Side-chain swaps in a minibinder for a bacterial DNA repair protein

The target is a bacterial methylated-DNA--protein-cysteine methyltransferase, with this sequence: MVNLNIAELESPIGIITVAVHDGRLCALSFGDYWRDQVRWLERRFGAIDFQRSTDPAGVVRALRAYFDGQLTAIDRIDVDTGGTSFQASVWHALRRVPAGRTTSYGELARAVGSPQAARAVGAANGQNPVSIVVPCHRAIGGNGQLVGYGGGLDRKRWLLQHEGVLSGEATDQKLPLAG

The site spans several of its helices and loops. The starting design is a helical minibinder of 76 residues: MSKIFNQMQTFFDVDNPEDRPLLERMVDAYLAGNKYEAARIYLEYLLEMEKKENDEFLEHMKQVLADFLEEIKEEE

Predicted complex (target, then binder):
Amino acid sequence: MVNLNIAELESPIGIITVAVHDGRLCALSFGDYWRDQVRWLERRFGAIDFQRSTDPAGVVRALRAYFDGQLTAIDRIDVDTGGTSFQASVWHALRRVPAGRTTSYGELARAVGSPQAARAVGAANGQNPVSIVVPCHRAIGGNGQLVGYGGGLDRKRWLLQHEGVLSGEATDQKLPLAG
Amino acid sequence: MSKIFNQMQTFFDVDNPEDRPLLERMVDAYLAGNKYEAARIYLEYLLEMEKKENDEFLEHMKQVLADFLEEIKEEE
């Protein structure tokens, strides 16, 4: 049985639950998606003993600082995402994209040495178990369009606005008329 | 929009003009309440990806589709 320390915090985009294993952040999820996150954790770790903690590994205070405008406060959090080699490489590359900047799926594919793998990169982005700290919200369409985010497009937009990225045109999931 | 449906969208390359029409159709069907139609469009895309993508990518697509169909069934 694996011990995970969990904590919740309120944020402008809802309740956030974090899980820490051996001092490293292994999950960050929004409260309405926590049940799905638990299934992911159980697939990875097997049986889990969730232990409530006030601020495991300093993650809660770092996230509060981030939401208060200290955008780099989360950059030093140690993460343990699990995942396949390819997934981990994408998530590592995402952590190199600083707040205030964005990347494209094609740029990420090139960064991980697989320039023809834009779809696989997008899929890895959507499977990110550590939202915000692994900043998959910073991957956007090449023309600045917002498409697909595990936490929902409203949260992706909020995070990018918080980080000072959104200026000019940003589009919703509403695409040209098909129906 | 559910987390599973958000994940389904991430398998599409938004910058690829061949992928974009299917993505648009899938999202439109979902927003219109036609969730089984969205699943059918996703399956059409999955069958195209069998010709282009590796087994790991395809296995993830299949897992997400199964989860989506279960989510729809539970809503009924």

On the target, the site includes a helical stretch from A118 to Q127, glycine-rich loop segments between G141 and G152, and patches around Y33 and F86. Every structure here is modelled, and every effect comes from a computed assessment of the interface rather than a measurement. Each candidate is made from the running best, initially the starting design, and all swaps are in the binder.

1. Binder V14 rests against target Y105 and V147, while binder L23 grazes target V147 and L175. Does V14I+L23W raise, lower or preserve predicted binding? It lowers it, so the starting design stays. I14 keeps target V147 but trades Y105 for Q145, and W23 meets target P176. Added bulk may fit poorly here, though neither swap can be singled out.

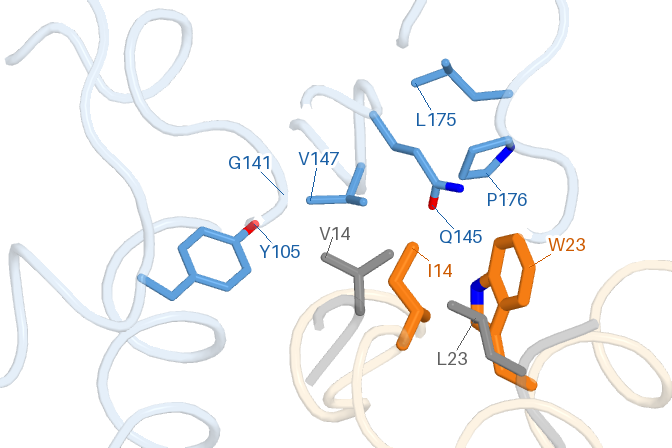
V14I+L23W is shown with old side chains in gray, new ones in orange and target residues, including Y105, V147 and P176, in blue. Each close-up shows one of several predicted models, with close polar atoms joined by dashes; the text goes by what most predictions agree on, which may be fewer bonds.

2. Binder K3 lies against target Y33 and D36, and binder Y36 has no lasting contact. Is the K3Y+Y36R variant predicted to be a weaker or stronger partner? Stronger, it appears, and it becomes the running best. Y3 keeps the lysine's neighbours and adds target G150, whose backbone now hydrogen-bonds with binder N6. R36 stays off the interface, so the broad aromatic ring at position 3 is a plausible cause, but it is not tested alone.

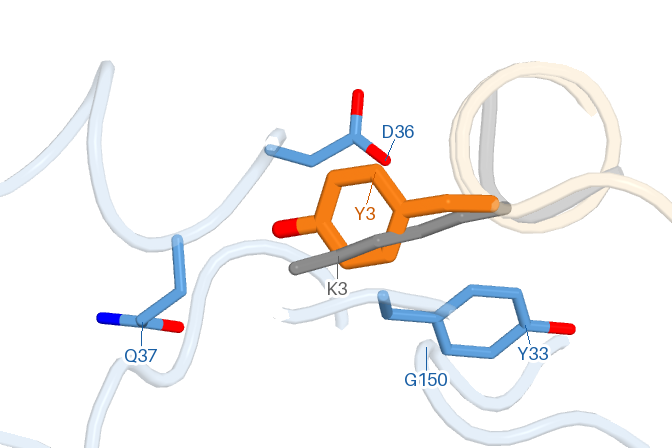
K3Y is shown beside target Y33, D36 and G150.

3. Binder D15 sits against target G141 and hydrogen-bonds to the backbone of G142. Which way does predicted binding move with D15H? Steeply downward, and the swap is dropped. The binder can no longer be placed reliably, so its new contacts are unknown. This target loop probably suits a small carboxylate better than a larger, mostly neutral ring.

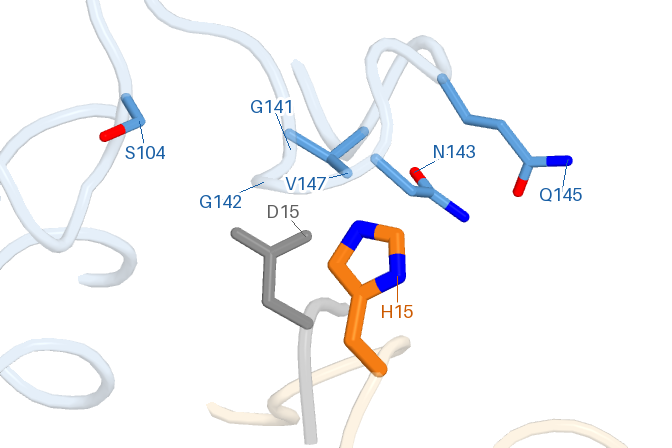
D15H is shown with target G141, G142 and N143.

4. Binder H60, in the fourth helix, only brushes target Q87. Is H60M good or bad for modelled binding? Good, and it joins the running best. M60 lightly touches target Q87, A123 and Q127. A flexible chain may follow this surface better than a rigid ring does.

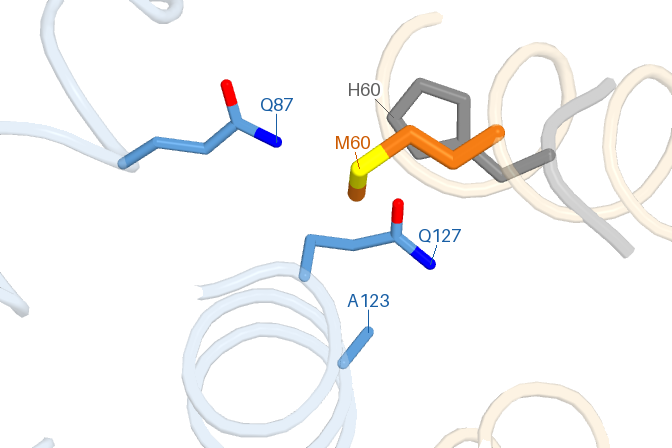
H60M is shown near target Q87, A123 and Q127.

5. Binder L23 now has no consistent contact, while binder E56 leans on and hydrogen-bonds to target T84. Can L23F+E56D be regarded as beneficial for predicted engagement? No, it is detrimental, and neither swap is kept. F23 skims target L175 and D56 loses T84, although binder M60 settles against target Q127. Either the bulky ring or the shortened acid could be responsible.

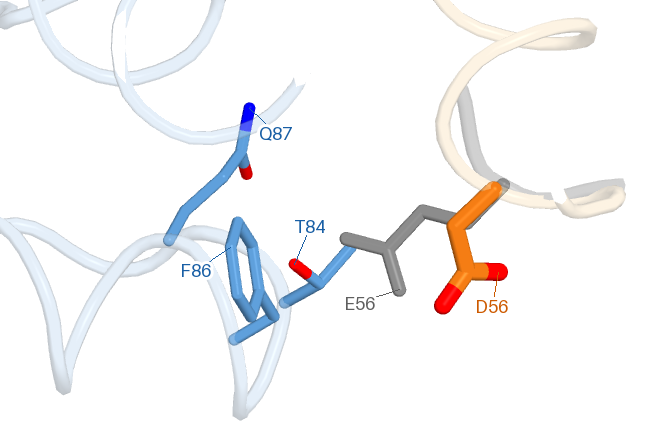
E56D is shown with target T84, F86 and Q87.

6. Binder I4 grazes target D36 and R39, and binder E53 lies along target R119 in a salt bridge. Does I4M+E53Q raise, lower or preserve computed binding? It lowers it, and the running best stands. M4 brushes only target D36, while Q53 stays against R119 without the bridge. Removing negative charge near the arginine may matter, but so may the change in the first helix.

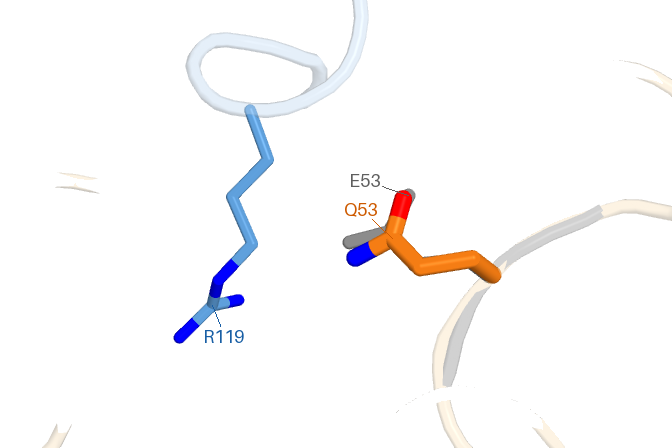
E53Q is shown beside target R119.

7. Binder F11 presses on target A123, and binder V14 on target V147. Is F11S+V14P expected to make a weaker or stronger partner? Stronger, it appears, and both swaps carry forward. S11 only skims target R119 and A123, while P14 nestles among target Y105, G141 and V147. Binder T10 gains a hydrogen bond to the target G122 backbone, and binder E56 and M60 settle against target F86 and Q87, respectively. Proline may steady the binder loop and serine may allow closer seating, but their shares cannot be separated.

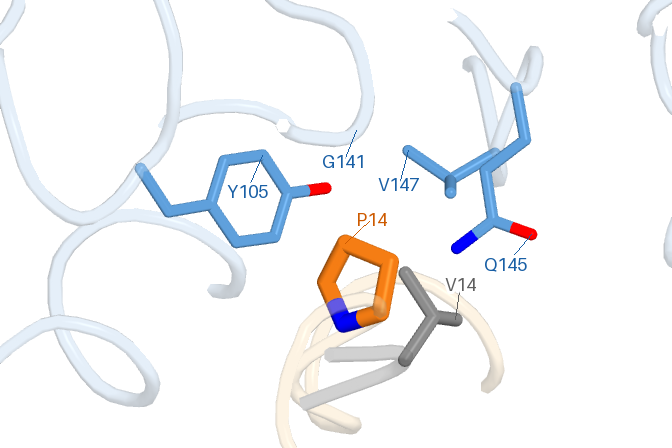
V14P is shown among target Y105, G141, Q145 and V147.

8. Binder E56 now touches target F86 as well as its hydrogen-bond partner T84. Where does predicted binding go with E56D alone? Nowhere; it stays about flat, and E56 is retained. D56 keeps target F86 but loses T84, and binder P14 picks up target Q145. The T84 bond seems dispensable, which casts suspicion on L23F in candidate 5, although the background differs.

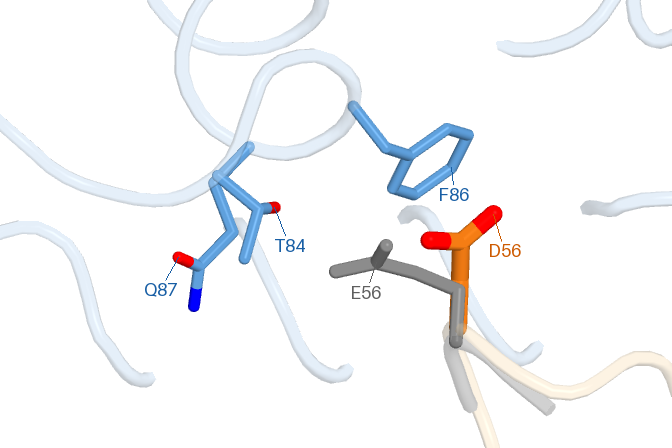
E56D is shown next to target T84, F86 and Q87.

9. Is E56T, replacing the same glutamate at target T84 and F86, good or bad for modelled binding? Neither, and the running best is unchanged. T56 also keeps only target F86, suggesting that this position needs neither length nor negative charge.

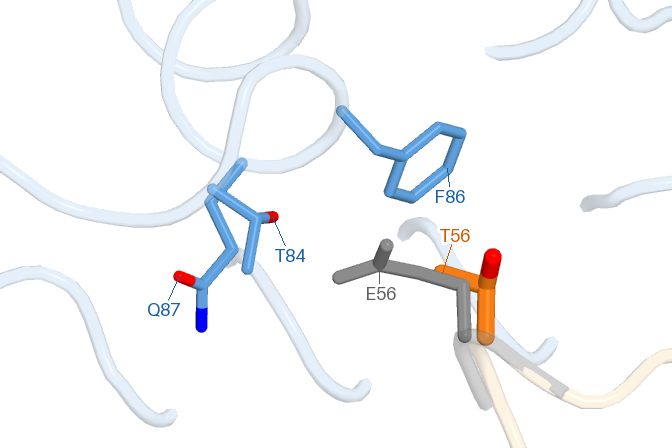
E56T is shown with target T84, F86 and Q87.

10. Binder Y3 covers target Y33, D36 and G150, while binder M60 now lies among target F86, Q87, A120, A123, A124 and Q127. Is Y3M+M60L beneficial for predicted engagement? No, it is detrimental and is set aside. M3 loses target G150 and L60 keeps only target A123 and Q127, though binder Q7 also reaches Q127. Thinner packing at either swapped position could explain the decline.

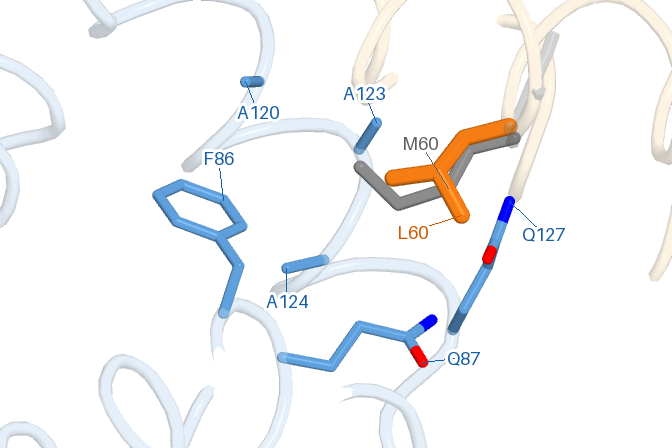
M60L is shown among target F86, Q87, A123 and Q127.

11. Binder E53 forms a salt bridge with target R119. Does E53D raise, lower or preserve predicted binding? It roughly preserves it, so E53 stays. D53 makes no lasting contact, but binder T10 bonds to the target G126 backbone, and binder S11 and Y45 lean on target A123 and R119, respectively. These gains may compensate, or nearby negative charge may suffice without a direct bridge.

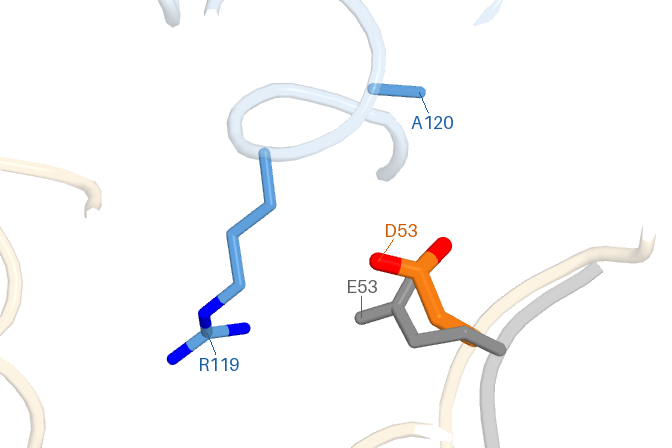
E53D is shown near target R119 and A120.

12. Binder T10 hydrogen-bonds to the backbone of target G122 and A123 and rests on G126 and G148, while binder M60 spans the target's F86 and Q127 patch. Is T10Q+M60Q a weaker or stronger partner in the prediction? Apparently neither, and it is not adopted. Q10 loses the bond to target G122, keeps its main-chain bond to A123 and adds Y149, while Q60 makes only glancing contacts. Among other shifts, binder N6 trades a bond to target Y33 for one to the Y149 backbone. Gains may offset losses, or both positions may tolerate glutamine.

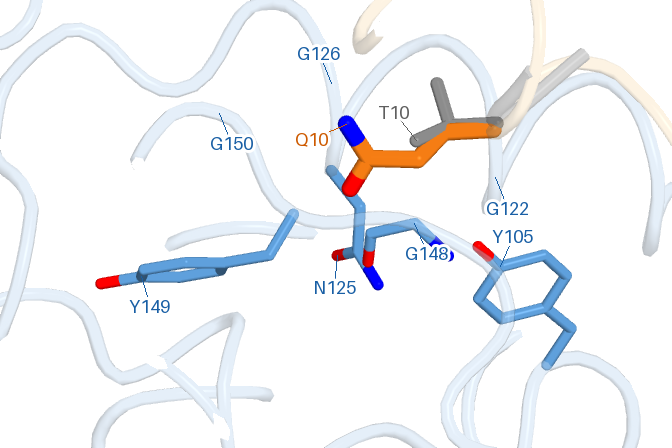
T10Q is shown with target G122, G126, G148 and Y149.

13. Binder Q63, in the fourth helix, just reaches target R43. Which direction does computed binding take with Q63D? It stays about level, and the running best holds. D63 has no stable partner, though binder T10 gains contact with target Y149. Aspartate is probably too short to pair with the arginine.

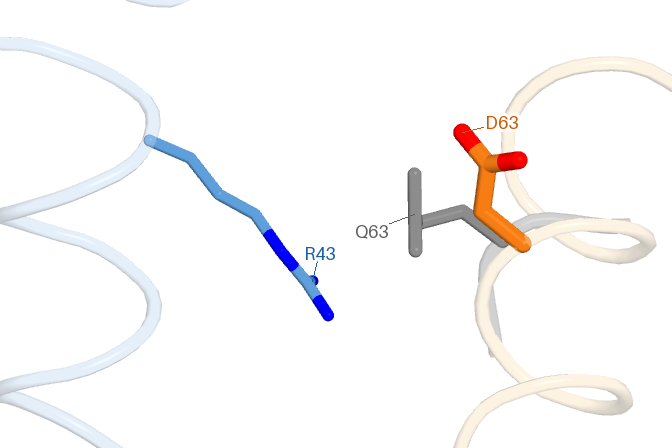
Q63D is shown with target R43.

14. Binder F12 brushes target Y105, and binder D19, in the second helix, forms a salt bridge with target R119. Is F12L+D19S good or bad for predicted binding? Bad, and both swaps are discarded. L12 grazes target Y105 and V147, and S19 loses the arginine. Nearby contacts rearrange, with binder T10 moving a hydrogen bond from target G122 to Y149. The missing salt bridge is a likely cause, though F12L may contribute.

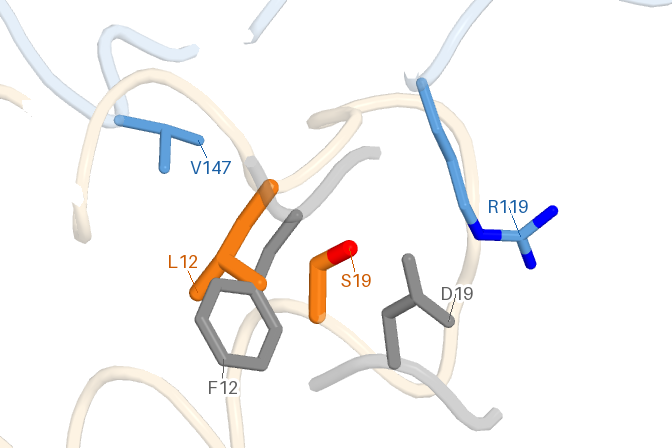
F12L+D19S is shown with target R119 and V147.

15. Binder L23, also in the second helix, has no regular partner. Can L23I be regarded as beneficial for modelled engagement? No, it is inconsequential, and leucine remains. I23 meets target P176, a contact that seems to add little.

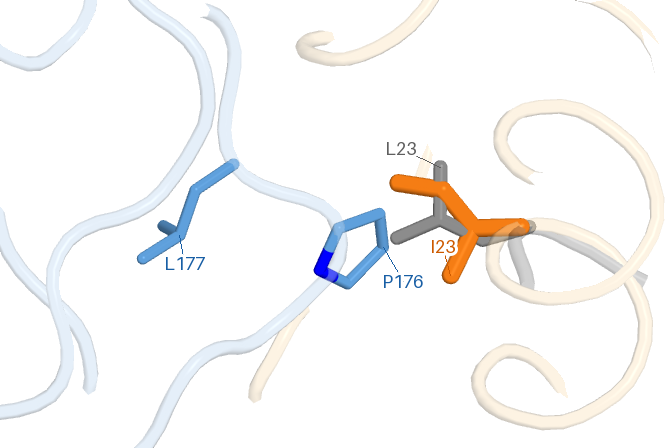
L23I is shown beside target P176 and L177.

16. Binder Y45, in the third helix, hydrogen-bonds to target R119. Does Y45K raise, lower or preserve predicted binding? It lowers it sharply and is rejected. K45 puts a positive charge beside the arginine. Repulsion and the lost hydrogen bond probably outweigh a new bond from binder N6 to the target Y149 backbone.

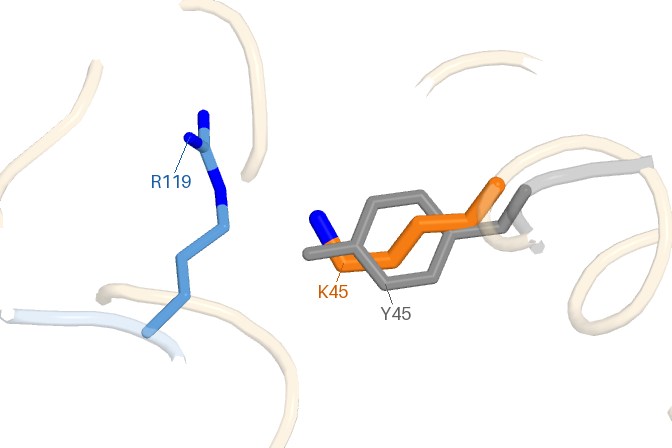
Y45K is shown beside target R119.

The overall best is candidate 7, which carries K3Y+F11S+V14P+Y36R+H60M and is predicted to bind far better than the start, with a confidently modelled interface: MSYIFNQMQTSFDPDNPEDRPLLERMVDAYLAGNKREAARIYLEYLLEMEKKENDEFLEMMKQVLADFLEEIKEEE

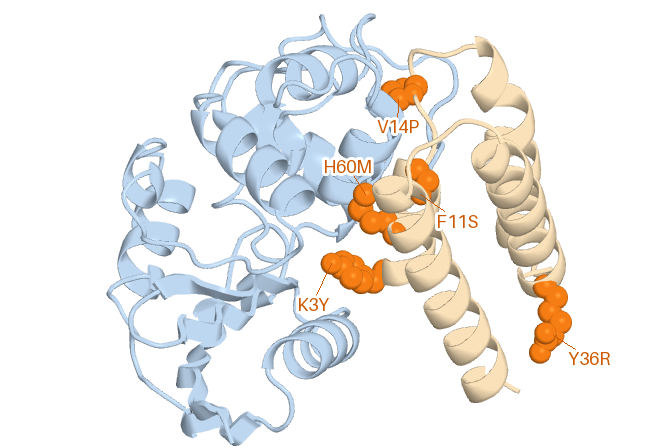
The final complex is shown with the target in pale blue, the binder in pale orange and side chains that differ from the start as orange spheres.

What does this target want from a binder? Around target R119, the predictions favor acidic and hydrogen-bonding partners, notably binder Y45 and probably D19, with binder M49 and F57 packed alongside. At the target's G141 and G142 loop, they favor the small aspartate at binder position 15. Against the alanine-rich target helix, they prefer flexible methionine to histidine at binder position 60. They also favor an aromatic binder Y3 near target Y33 and G150, and a small S11 together with P14, though this evidence comes from paired swaps. Polar binder residues N6 and T10 supply hydrogen bonds to the target backbone.

Binder positions 56 and 63 tolerate the shorter side chains tried, and position 53 accepts either acid. The predictions argue most strongly against lysine at position 45, beside target R119, and histidine at position 15. More tentatively, they discourage neutralizing the acids near that arginine or placing a large aromatic ring at binder position 23.